# Fitting a minibinder to a helical face of VapC

The surface covered by this binder was a mostly helical face of the ribonuclease VapC from Hyphomicrobiales. It mixed aromatic and aliphatic side chains with acidic and basic ones, and took in neighboring loops.

Target sequence: MLLETTIISKFSPDKNEKPSDAVKAWFHEQGEADALYLSAITIAEVEKGMRSLHRRGVIERAKRLNAWLDFILESFGDRILNVDPIVARIAGAMEDMATAKGRHPRLGDVIIAATAKGYGLTVITENLKDFVPLGVAVDLPAVFKP

Starting minibinder, 75 residues: MHIPDPDMTPEEQAKYYLEKGRAAFESGEKTPANLRSIRYLRDRVRVIKRYYPEELADLIKEAEELLAKIEKANQ

Computed backbone of the complex, before any changes:
């Protein structure tokens, strides 16, 4: 399963809303099974957020977020998936298809979807409407639903 | 792999990983779960040394002493 950025960010120290015990248990179970993957683009998105906090003077939050990101890098290791030429070609095709339908998906979402498709993974996201049209397998486990 | 509980402070997280790693070592059993607990402690110590070297100095020292014991026991 490939986690979309907002899903992993539920565990970020910068979020006001904390994950439920059920969500925490789900992550623990899937993480013990080595079933969880990230896109390299998620790393870029979190890094951008951390640097924005620092530039705006929110230094202690930026430090905590940076430490958290560093731990995520150590913990996921090879399960942080690169944007290689195969994934890049899939992303180009997805973006062209979306443009032909009059849509303007975020480049980050296109790359996450293309990474999942290239590796035969399902995207886990709360933003189903942003990912379903890209032609990738998408799901939201029941533990994330109110 | 383990994701830190966001309800915990950095100090509470460090204590959690230290306690789990110590229990895993003291059990004397090299189960996959115990080996993971020791790995998580090692990873957490590396991060807290980088970001909280002064704030968590006592916990870092305690964790490094435990990890040194574990390495000696594996020789």
């Amino acid at each position: 399963m490939l986690l979309e950025t907002t899903i992993i960010s539920k565990f970020s120290p910068d979020k006001n809303e904390k994950p439920s015990d059920a969500v925490k248990a789900w992550f623990h179970e899937q993480g013990e099974a080595d079933a969880l993957y990230l896109s390299a683009i998620t790393i870029a998105e979190v890094e951008k957020g951390m640097r924005s906090l620092h530039r705006r003077g929110v230094i202690e939050r930026a430090k905590r977020l940076n430490a958290w990101l560093d731990f995520i890098l150590e913990s996921f290791g090879d399960r942080i998936l690169n944007v290689d030429p195969i994934v890049a070609r899939i992303a180009g095709a997805m973006e062209d298809m979306a443009t032909a339908k009059g849509r303007h998906p975020r480049l980050g979402d296109v790359i996450i979807a293309a990474t999942a498709k290239g590796y035969g993974l399902t995207v886990i996201t709360e933003n189903l409407k942003d990912f379903v049209p890209l032609g990738v397998a998408v799901d939201l486990p029941a533990v994330f639903k109110p | 792999m383990h994701i830190p509980d966001p309800d915990m402070t950095p100090e509470e997280q460090a204590k959690y990983y230290l306690e789990k790693g110590r229990a895993a070592f003291e059990s004397g059993e090299k189960t996959p779960a115990n080996l993971r607990s020791i790995r998580y402690l090692r990873d957490r110590v590396r991060v807290i040394k980088r970001y909280y070297p002064e704030e968590l100095a006592d916990l870092i020292k305690e964790a490094e002493e435990l990890l040194a014991k574990i390495e000696k026991a594996n020789q």

All structures and outcomes here are unverified computational predictions rather than measurements. Each step mutated the best binder so far, called the template, and was compared with it.

## Step 1: A23→E

A23, in the binder's first helix, had no assignable contacts because the starting design could not be placed reliably on the target. Variant A23→E behaved in the model as a binder equivalent to the template. Its placement was also uncertain, and the starting design was kept.

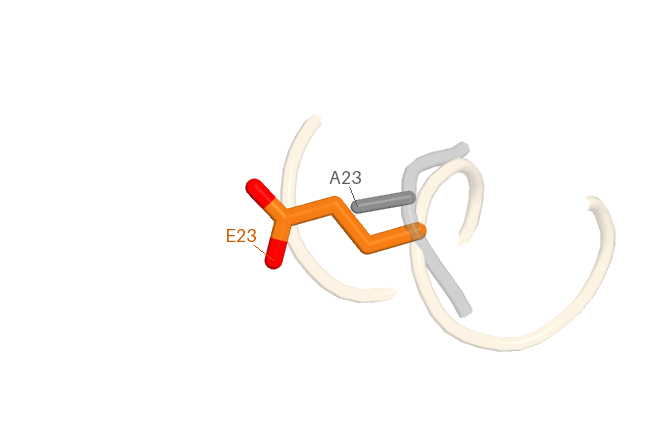
A23→E, with the old side chain gray and the new one orange; target residues, blue in these close-ups, are too distant to appear here. Here and below, any dashes link polar atoms that lie close in one sampled model; the text goes by what most predictions agree on, which may be fewer bonds.

## Step 2: H2→L

H2 lay in the binder's N-terminal loop, its partners likewise unknown. In the H2→L variant, the predicted interaction with the target was strengthened. The binder now settled into a defined position, with L2 against target L36, S75 and F76 and a backbone hydrogen bond to S75. Leucine probably suited this largely nonpolar patch better than polar histidine. This variant became the template.

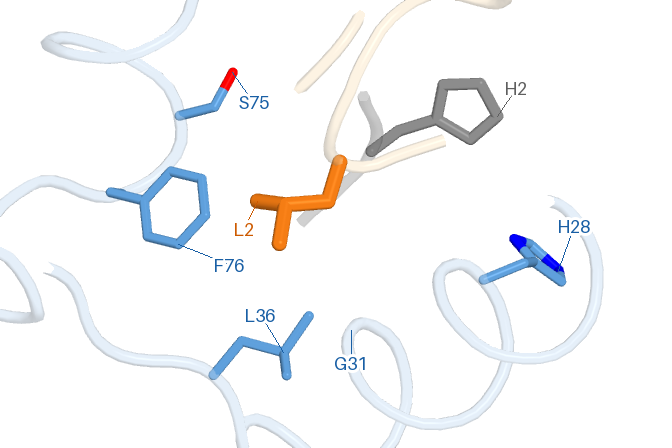
H2→L near target L36, S75 and F76.

## Step 3: Y17→V

Y17, in the binder's first helix, rested against target F71. Predicted affinity for the Y17→V variant went down, and its placement became unreliable. Valine may have been too short to replace the contact between the rings.

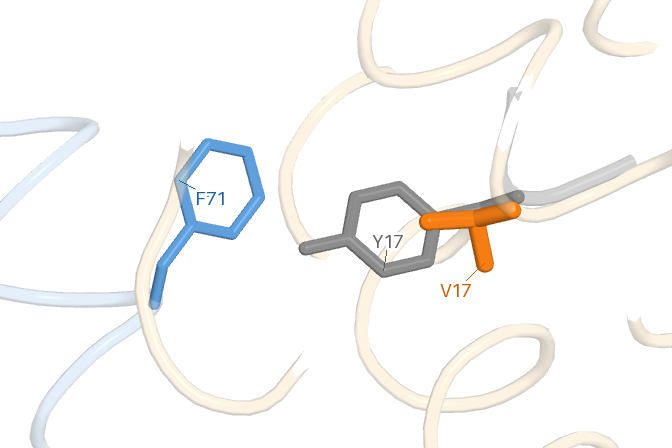
Y17→V beside target F71.

## Step 4: Y52→D

Binder loop residue Y52 lay against target K63. Y52→D seemed to leave predicted affinity intact. D52 formed a salt bridge with K63, but binder E55 lost its own bridge to that lysine, so the exchange may have canceled out. The template was unchanged.

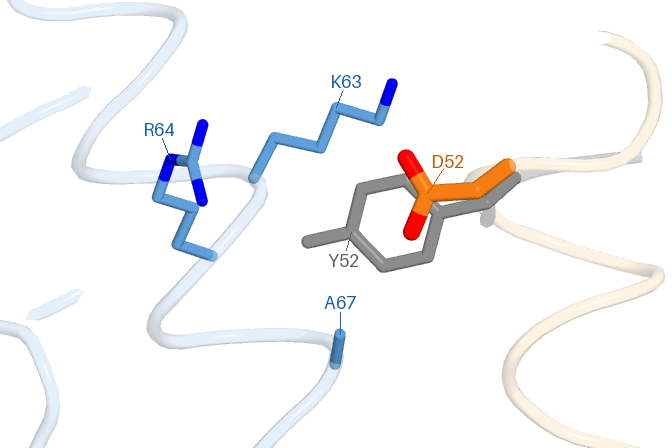
Y52→D near target K63, R64 and A67.

## Step 5: L2→I + R39→I

Binder L2 contacted target L36, S75 and F76, while R39, in the second helix, hydrogen-bonded to the backbone of target S75. In terms of predicted binding, L2→I + R39→I was a step backward from the template. No dependable arrangement emerged. Isoleucine branches closer to the backbone than leucine and cannot supply arginine's hydrogen bond, so either mutation could have been responsible.

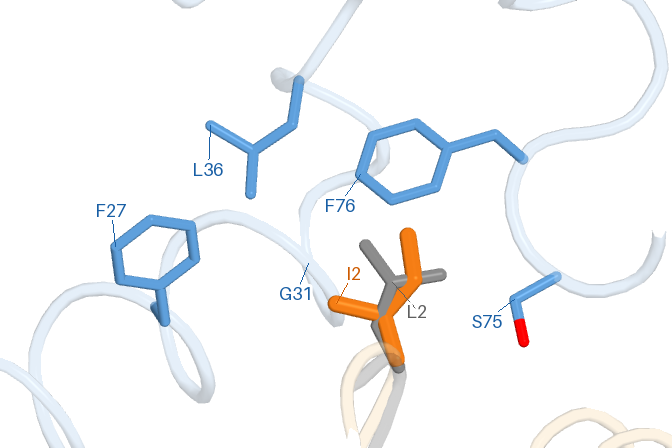
L2→I near target L36, S75 and F76.

## Step 6: Y17→I

This mutation again replaced the binder tyrosine that touched target F71. Introducing Y17→I was expected to lower binding to the target, and it left the binder's position unresolved. Together with valine, this suggested that a short, branched hydrophobe could not stand in for the ring's reach or flat face.

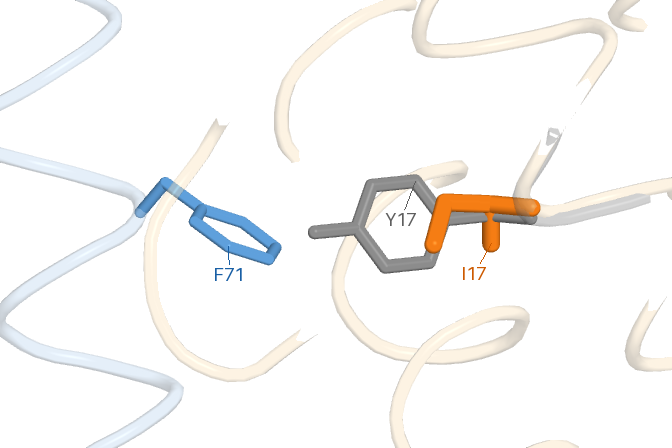
Y17→I beside target F71.

## Step 7: P6→M + E55→D

In the binder's loops, P6 nestled against target F11, K18 and P19, and E55 paired with target K63. Variant P6→M + E55→D behaved in the model as a severely compromised binder, with no trustworthy placement. Losing proline may have loosened the loop, and the shorter acid may have missed K63; the two effects were not separated.

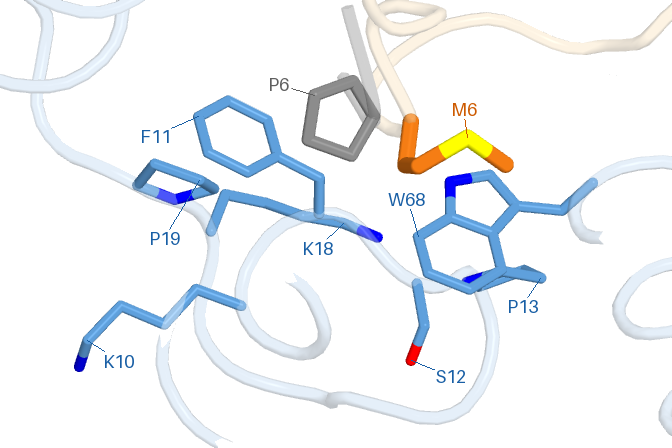
P6→M near target F11, K18 and P19.

## Step 8: V47→P

V47, in the binder's second helix, sat against target A67, D70 and F71. In the V47→P variant, the predicted interaction was greatly weakened, and the model could not settle on a complex. Proline lacks the backbone hydrogen that helices use for bonding, and probably distorted this one.

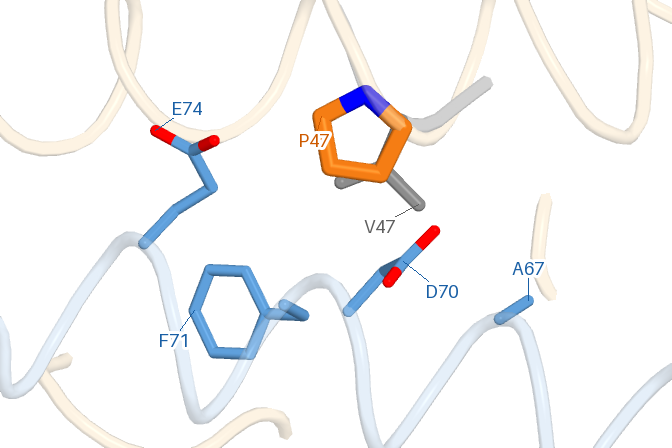
V47→P facing target A67, D70, F71 and E74.

## Step 9: L2→H + R46→K

Binder L2 occupied the patch at target L36, S75 and F76, while R46, in the second helix, leaned on target E74 and formed a salt bridge with it. Predicted affinity for the L2→H + R46→K variant fell.

H2 and K46 kept the backbone hydrogen bond and salt bridge, respectively, but both lost their close packing. Binder M1 shifted from target H28 to G31, L36 and S75, while binder I3 and R36 lost contacts with target I72 and E32. Step 2 made the histidine a likely culprit, though lysine may have contributed.

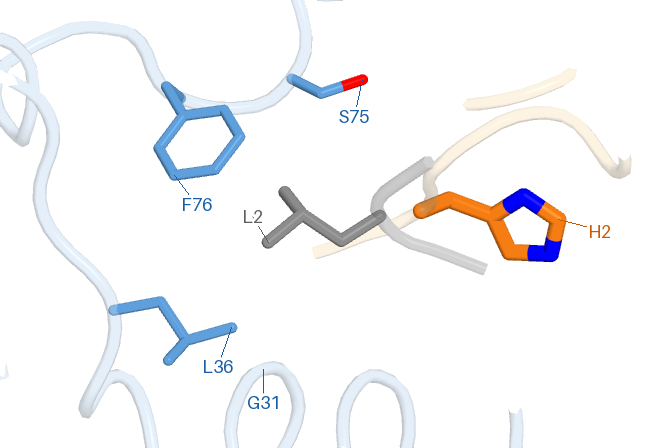
L2→H near target G31, L36, S75 and F76.

## Step 10: M1→Q

The binder's first residue, M1, touched target H28. M1→Q seemed to leave modelled affinity about the same. Q1 only grazed target H28 and F71, suggesting that the methionine contact had mattered little. The template stayed as it was.

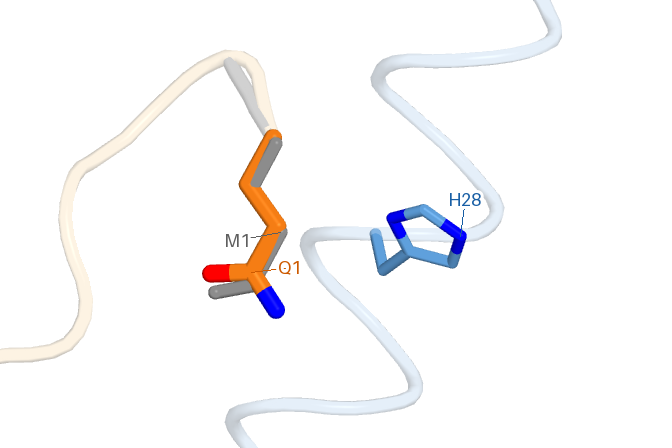
M1→Q beside target H28.

## Step 11: V47→L

Here leucine replaced the binder valine facing target A67, D70 and F71. For predicted binding, V47→L was a large step backward, and no convincing complex formed. Leucine is comfortable in helices, so crowding was the likelier explanation: the space appeared to fit valine with little to spare.

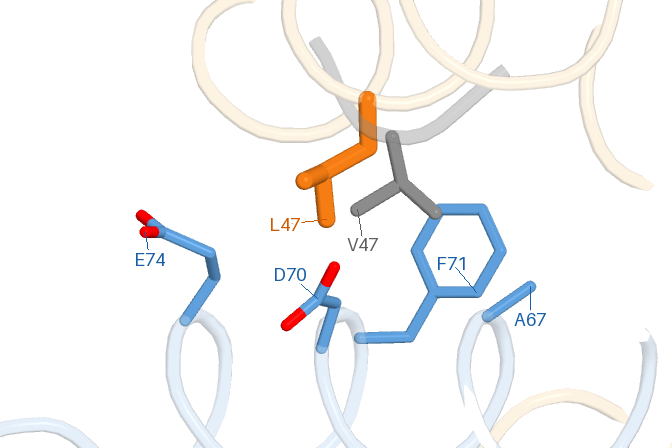
V47→L facing target A67, D70, F71 and E74.

## Step 12: L2→V

Binder L2 spanned target L36, S75 and F76. Introducing L2→V was predicted to lower binding. V2 still touched S75 and F76 but lost L36 and the backbone hydrogen bond, and binder D43 lost contact with target F71. Valine was probably too short to fill the patch.

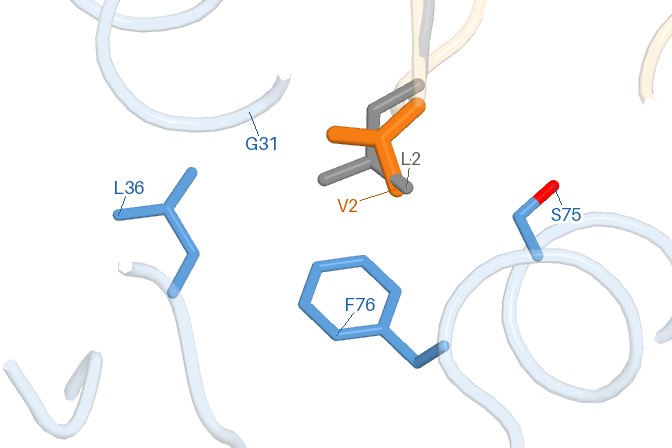
L2→V near target L36, S75 and F76.

## Step 13: R50→Y

R50, in the binder's second helix, formed a salt bridge with target D70. Variant R50→Y behaved computationally as a much poorer binder and could not be positioned with confidence. Replacing the positive charge with a bulky neutral ring probably cost an important electrostatic anchor.

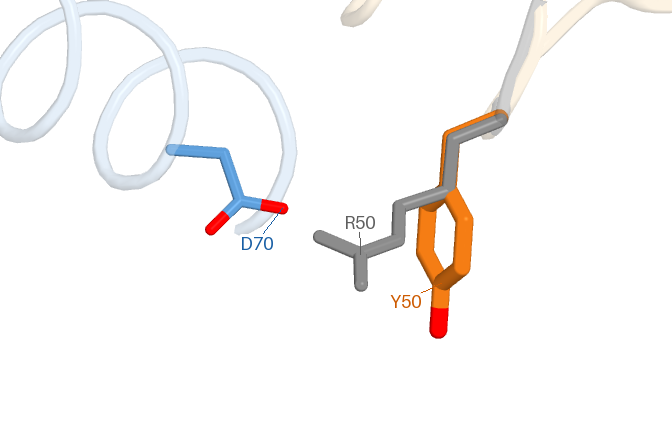
R50→Y beside target D70, with the variant overlaid on the template's pose.

## Step 14: R39→Y

Binder R39 hydrogen-bonded to the backbone of target S75. In the R39→Y variant, the modelled interaction was sharply weakened, leaving the binder's location in doubt. A rigid ring probably could not reproduce the reach and hydrogen-bond geometry of flexible arginine.

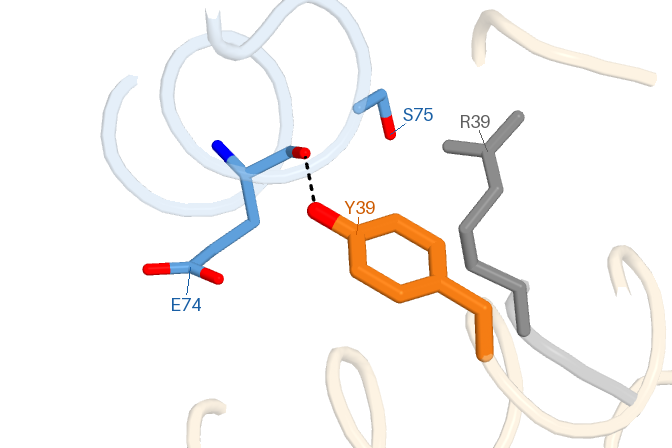
R39→Y near target E74 and S75.

## Step 15: D43→A + Y51→H

Both positions lay in the binder's second helix. D43 touched target F71 and E74, placing its negative charge near that of E74. Y51 lay along target K63, N66, A67 and D70, hydrogen-bonding to N66 and D70 and making a backbone hydrogen bond with K63. Predicted affinity for the D43→A + Y51→H variant rose greatly.

A43 kept both contacts without the like-charge pairing. H51 still touched N66, A67 and D70 and bonded to D70, but gave up K63 and the bond to N66. Binder Y52 moved from target K63 to A67, and binder M1 left target H28. Relief of repulsion was a plausible cause, but neither mutation was tested alone. Both entered the template.

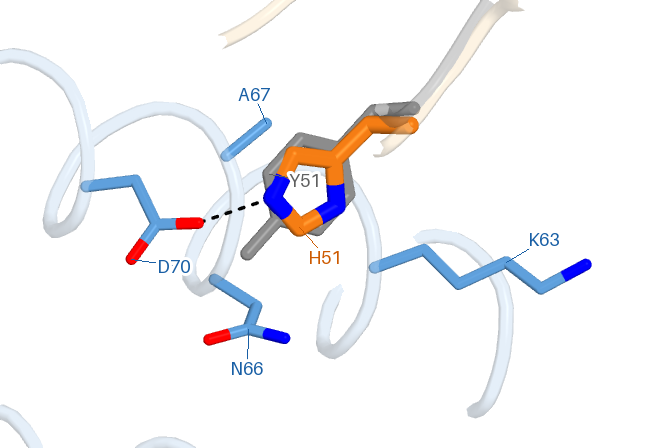
Y51→H near target K63, N66, A67 and D70.

## Step 16: L2→A

In the new template, binder L2 still lay against target L36, S75 and F76. L2→A seemed to diminish predicted affinity severely. A2 retained only the backbone hydrogen bond to S75, while binder M1 returned to target H28. Much of leucine's value therefore appeared to lie in its side chain.

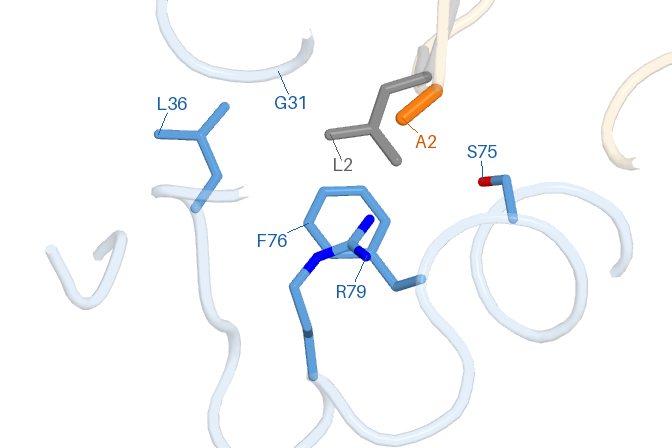
L2→A near target L36, S75 and F76.

## Step 17: P6→L + R46→E

Binder P6 contacted target F11, K18 and P19, and binder R46 paired with target E74. In terms of computed binding, P6→L + R46→E fell far behind the template.

L6 kept target F11 but traded K18 and P19 for S12 and P13, while binder P4 and D5 lost target W68 and K24. E46 scarcely reached E74. New salt bridges from binder D7, R39 and R50 to target K18, D34 and E74, respectively, did not compensate. A displaced loop, the charge reversal or both may have caused the loss.

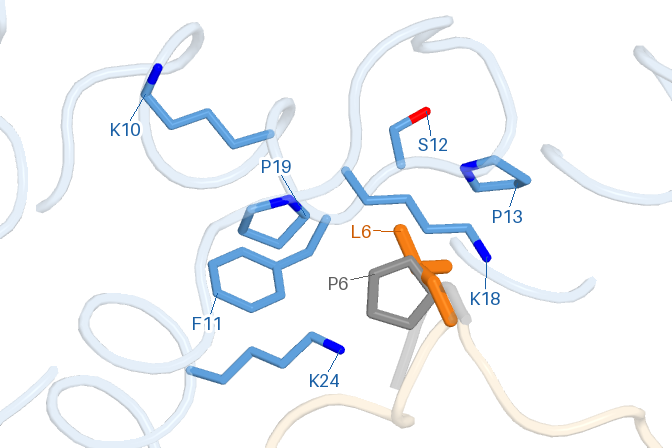
P6→L near target F11, S12, P13, K18 and P19.

## Step 18: R44→M

R44, in the binder's second helix, rested on target F71. Introducing R44→M was predicted to raise binding. M44 kept that contact, while binder Y52 lost target A67. The contacts alone did not explain the gain, though a flexible, uncharged chain may have been easier to bury beside the ring. The mutation was carried forward.

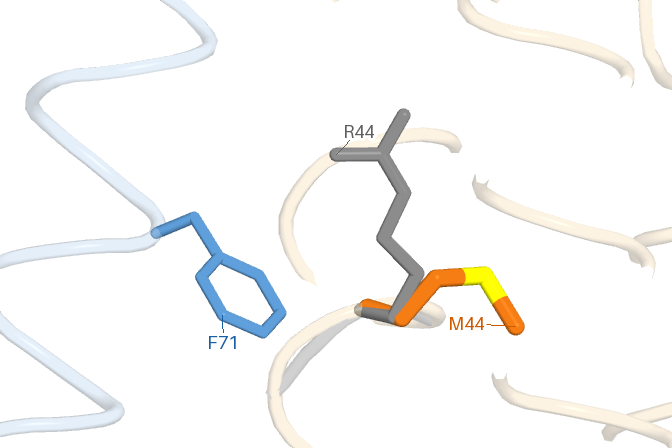
R44→M beside target F71.

## Step 19: D7→N + M44→F

Binder loop residue D7 touched target K18 and formed a salt bridge with target K24, while binder M44 contacted target F71. Variant D7→N + M44→F behaved in the model as a compromised binder.

N7 kept K18 but made only a hydrogen bond to K24, and F44 still touched F71. Binder H51 and Y52 gained packing against target D70 and A67, respectively. The lost charge or the stiffer, larger ring could explain the decline. The template was retained.

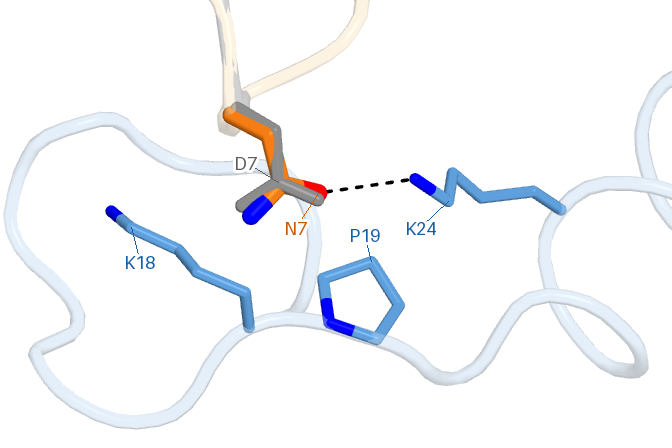
D7→N near target K18, P19 and K24.

## What this target wants from a binder

The best design carried H2→L + D43→A + R44→M + Y51→H. It had a confidently modelled interface and was predicted to bind far better than the start.

Final sequence: MLIPDPDMTPEEQAKYYLEKGRAAFESGEKTPANLRSIRYLRAMVRVIKRHYPEELADLIKEAEELLAKIEKANQ

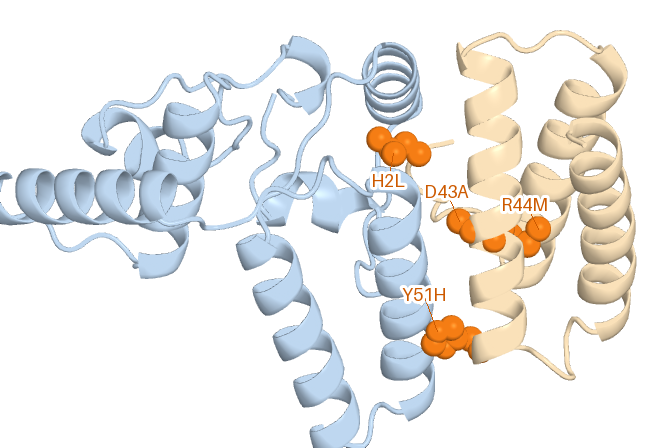
The final complex, with the target pale blue, the binder pale orange and the mutated side chains as orange spheres.

The predictions favored an N-terminal loop anchored by leucine at binder position 2, against target L36, S75 and F76; histidine, valine and alanine all did worse. Binder I3 and P4, never varied, covered further hydrophobic surface, including target F27 and W68. Binder P6 and the acidic D7, which joined D5 in pairing with target K24, appeared worth keeping, although they were changed only in combinations.

Around target F71, the predictions favored carefully sized binder side chains: tyrosine at 17, methionine at 44, valine at 47, and alanine at 43, which arrived together with histidine at 51. Along the polar edge, they favored binder R39 for the backbone of target S75, and R46 and R50 for target E74 and D70. Binder positions 1, 23 and 52 tolerated the substitutions tried.

The modelled results argued against shrinking binder residue 2 or 17, putting leucine or proline at 47, and replacing R39 or R50 with tyrosine. More tentatively, they argued against placing acids next to target E74.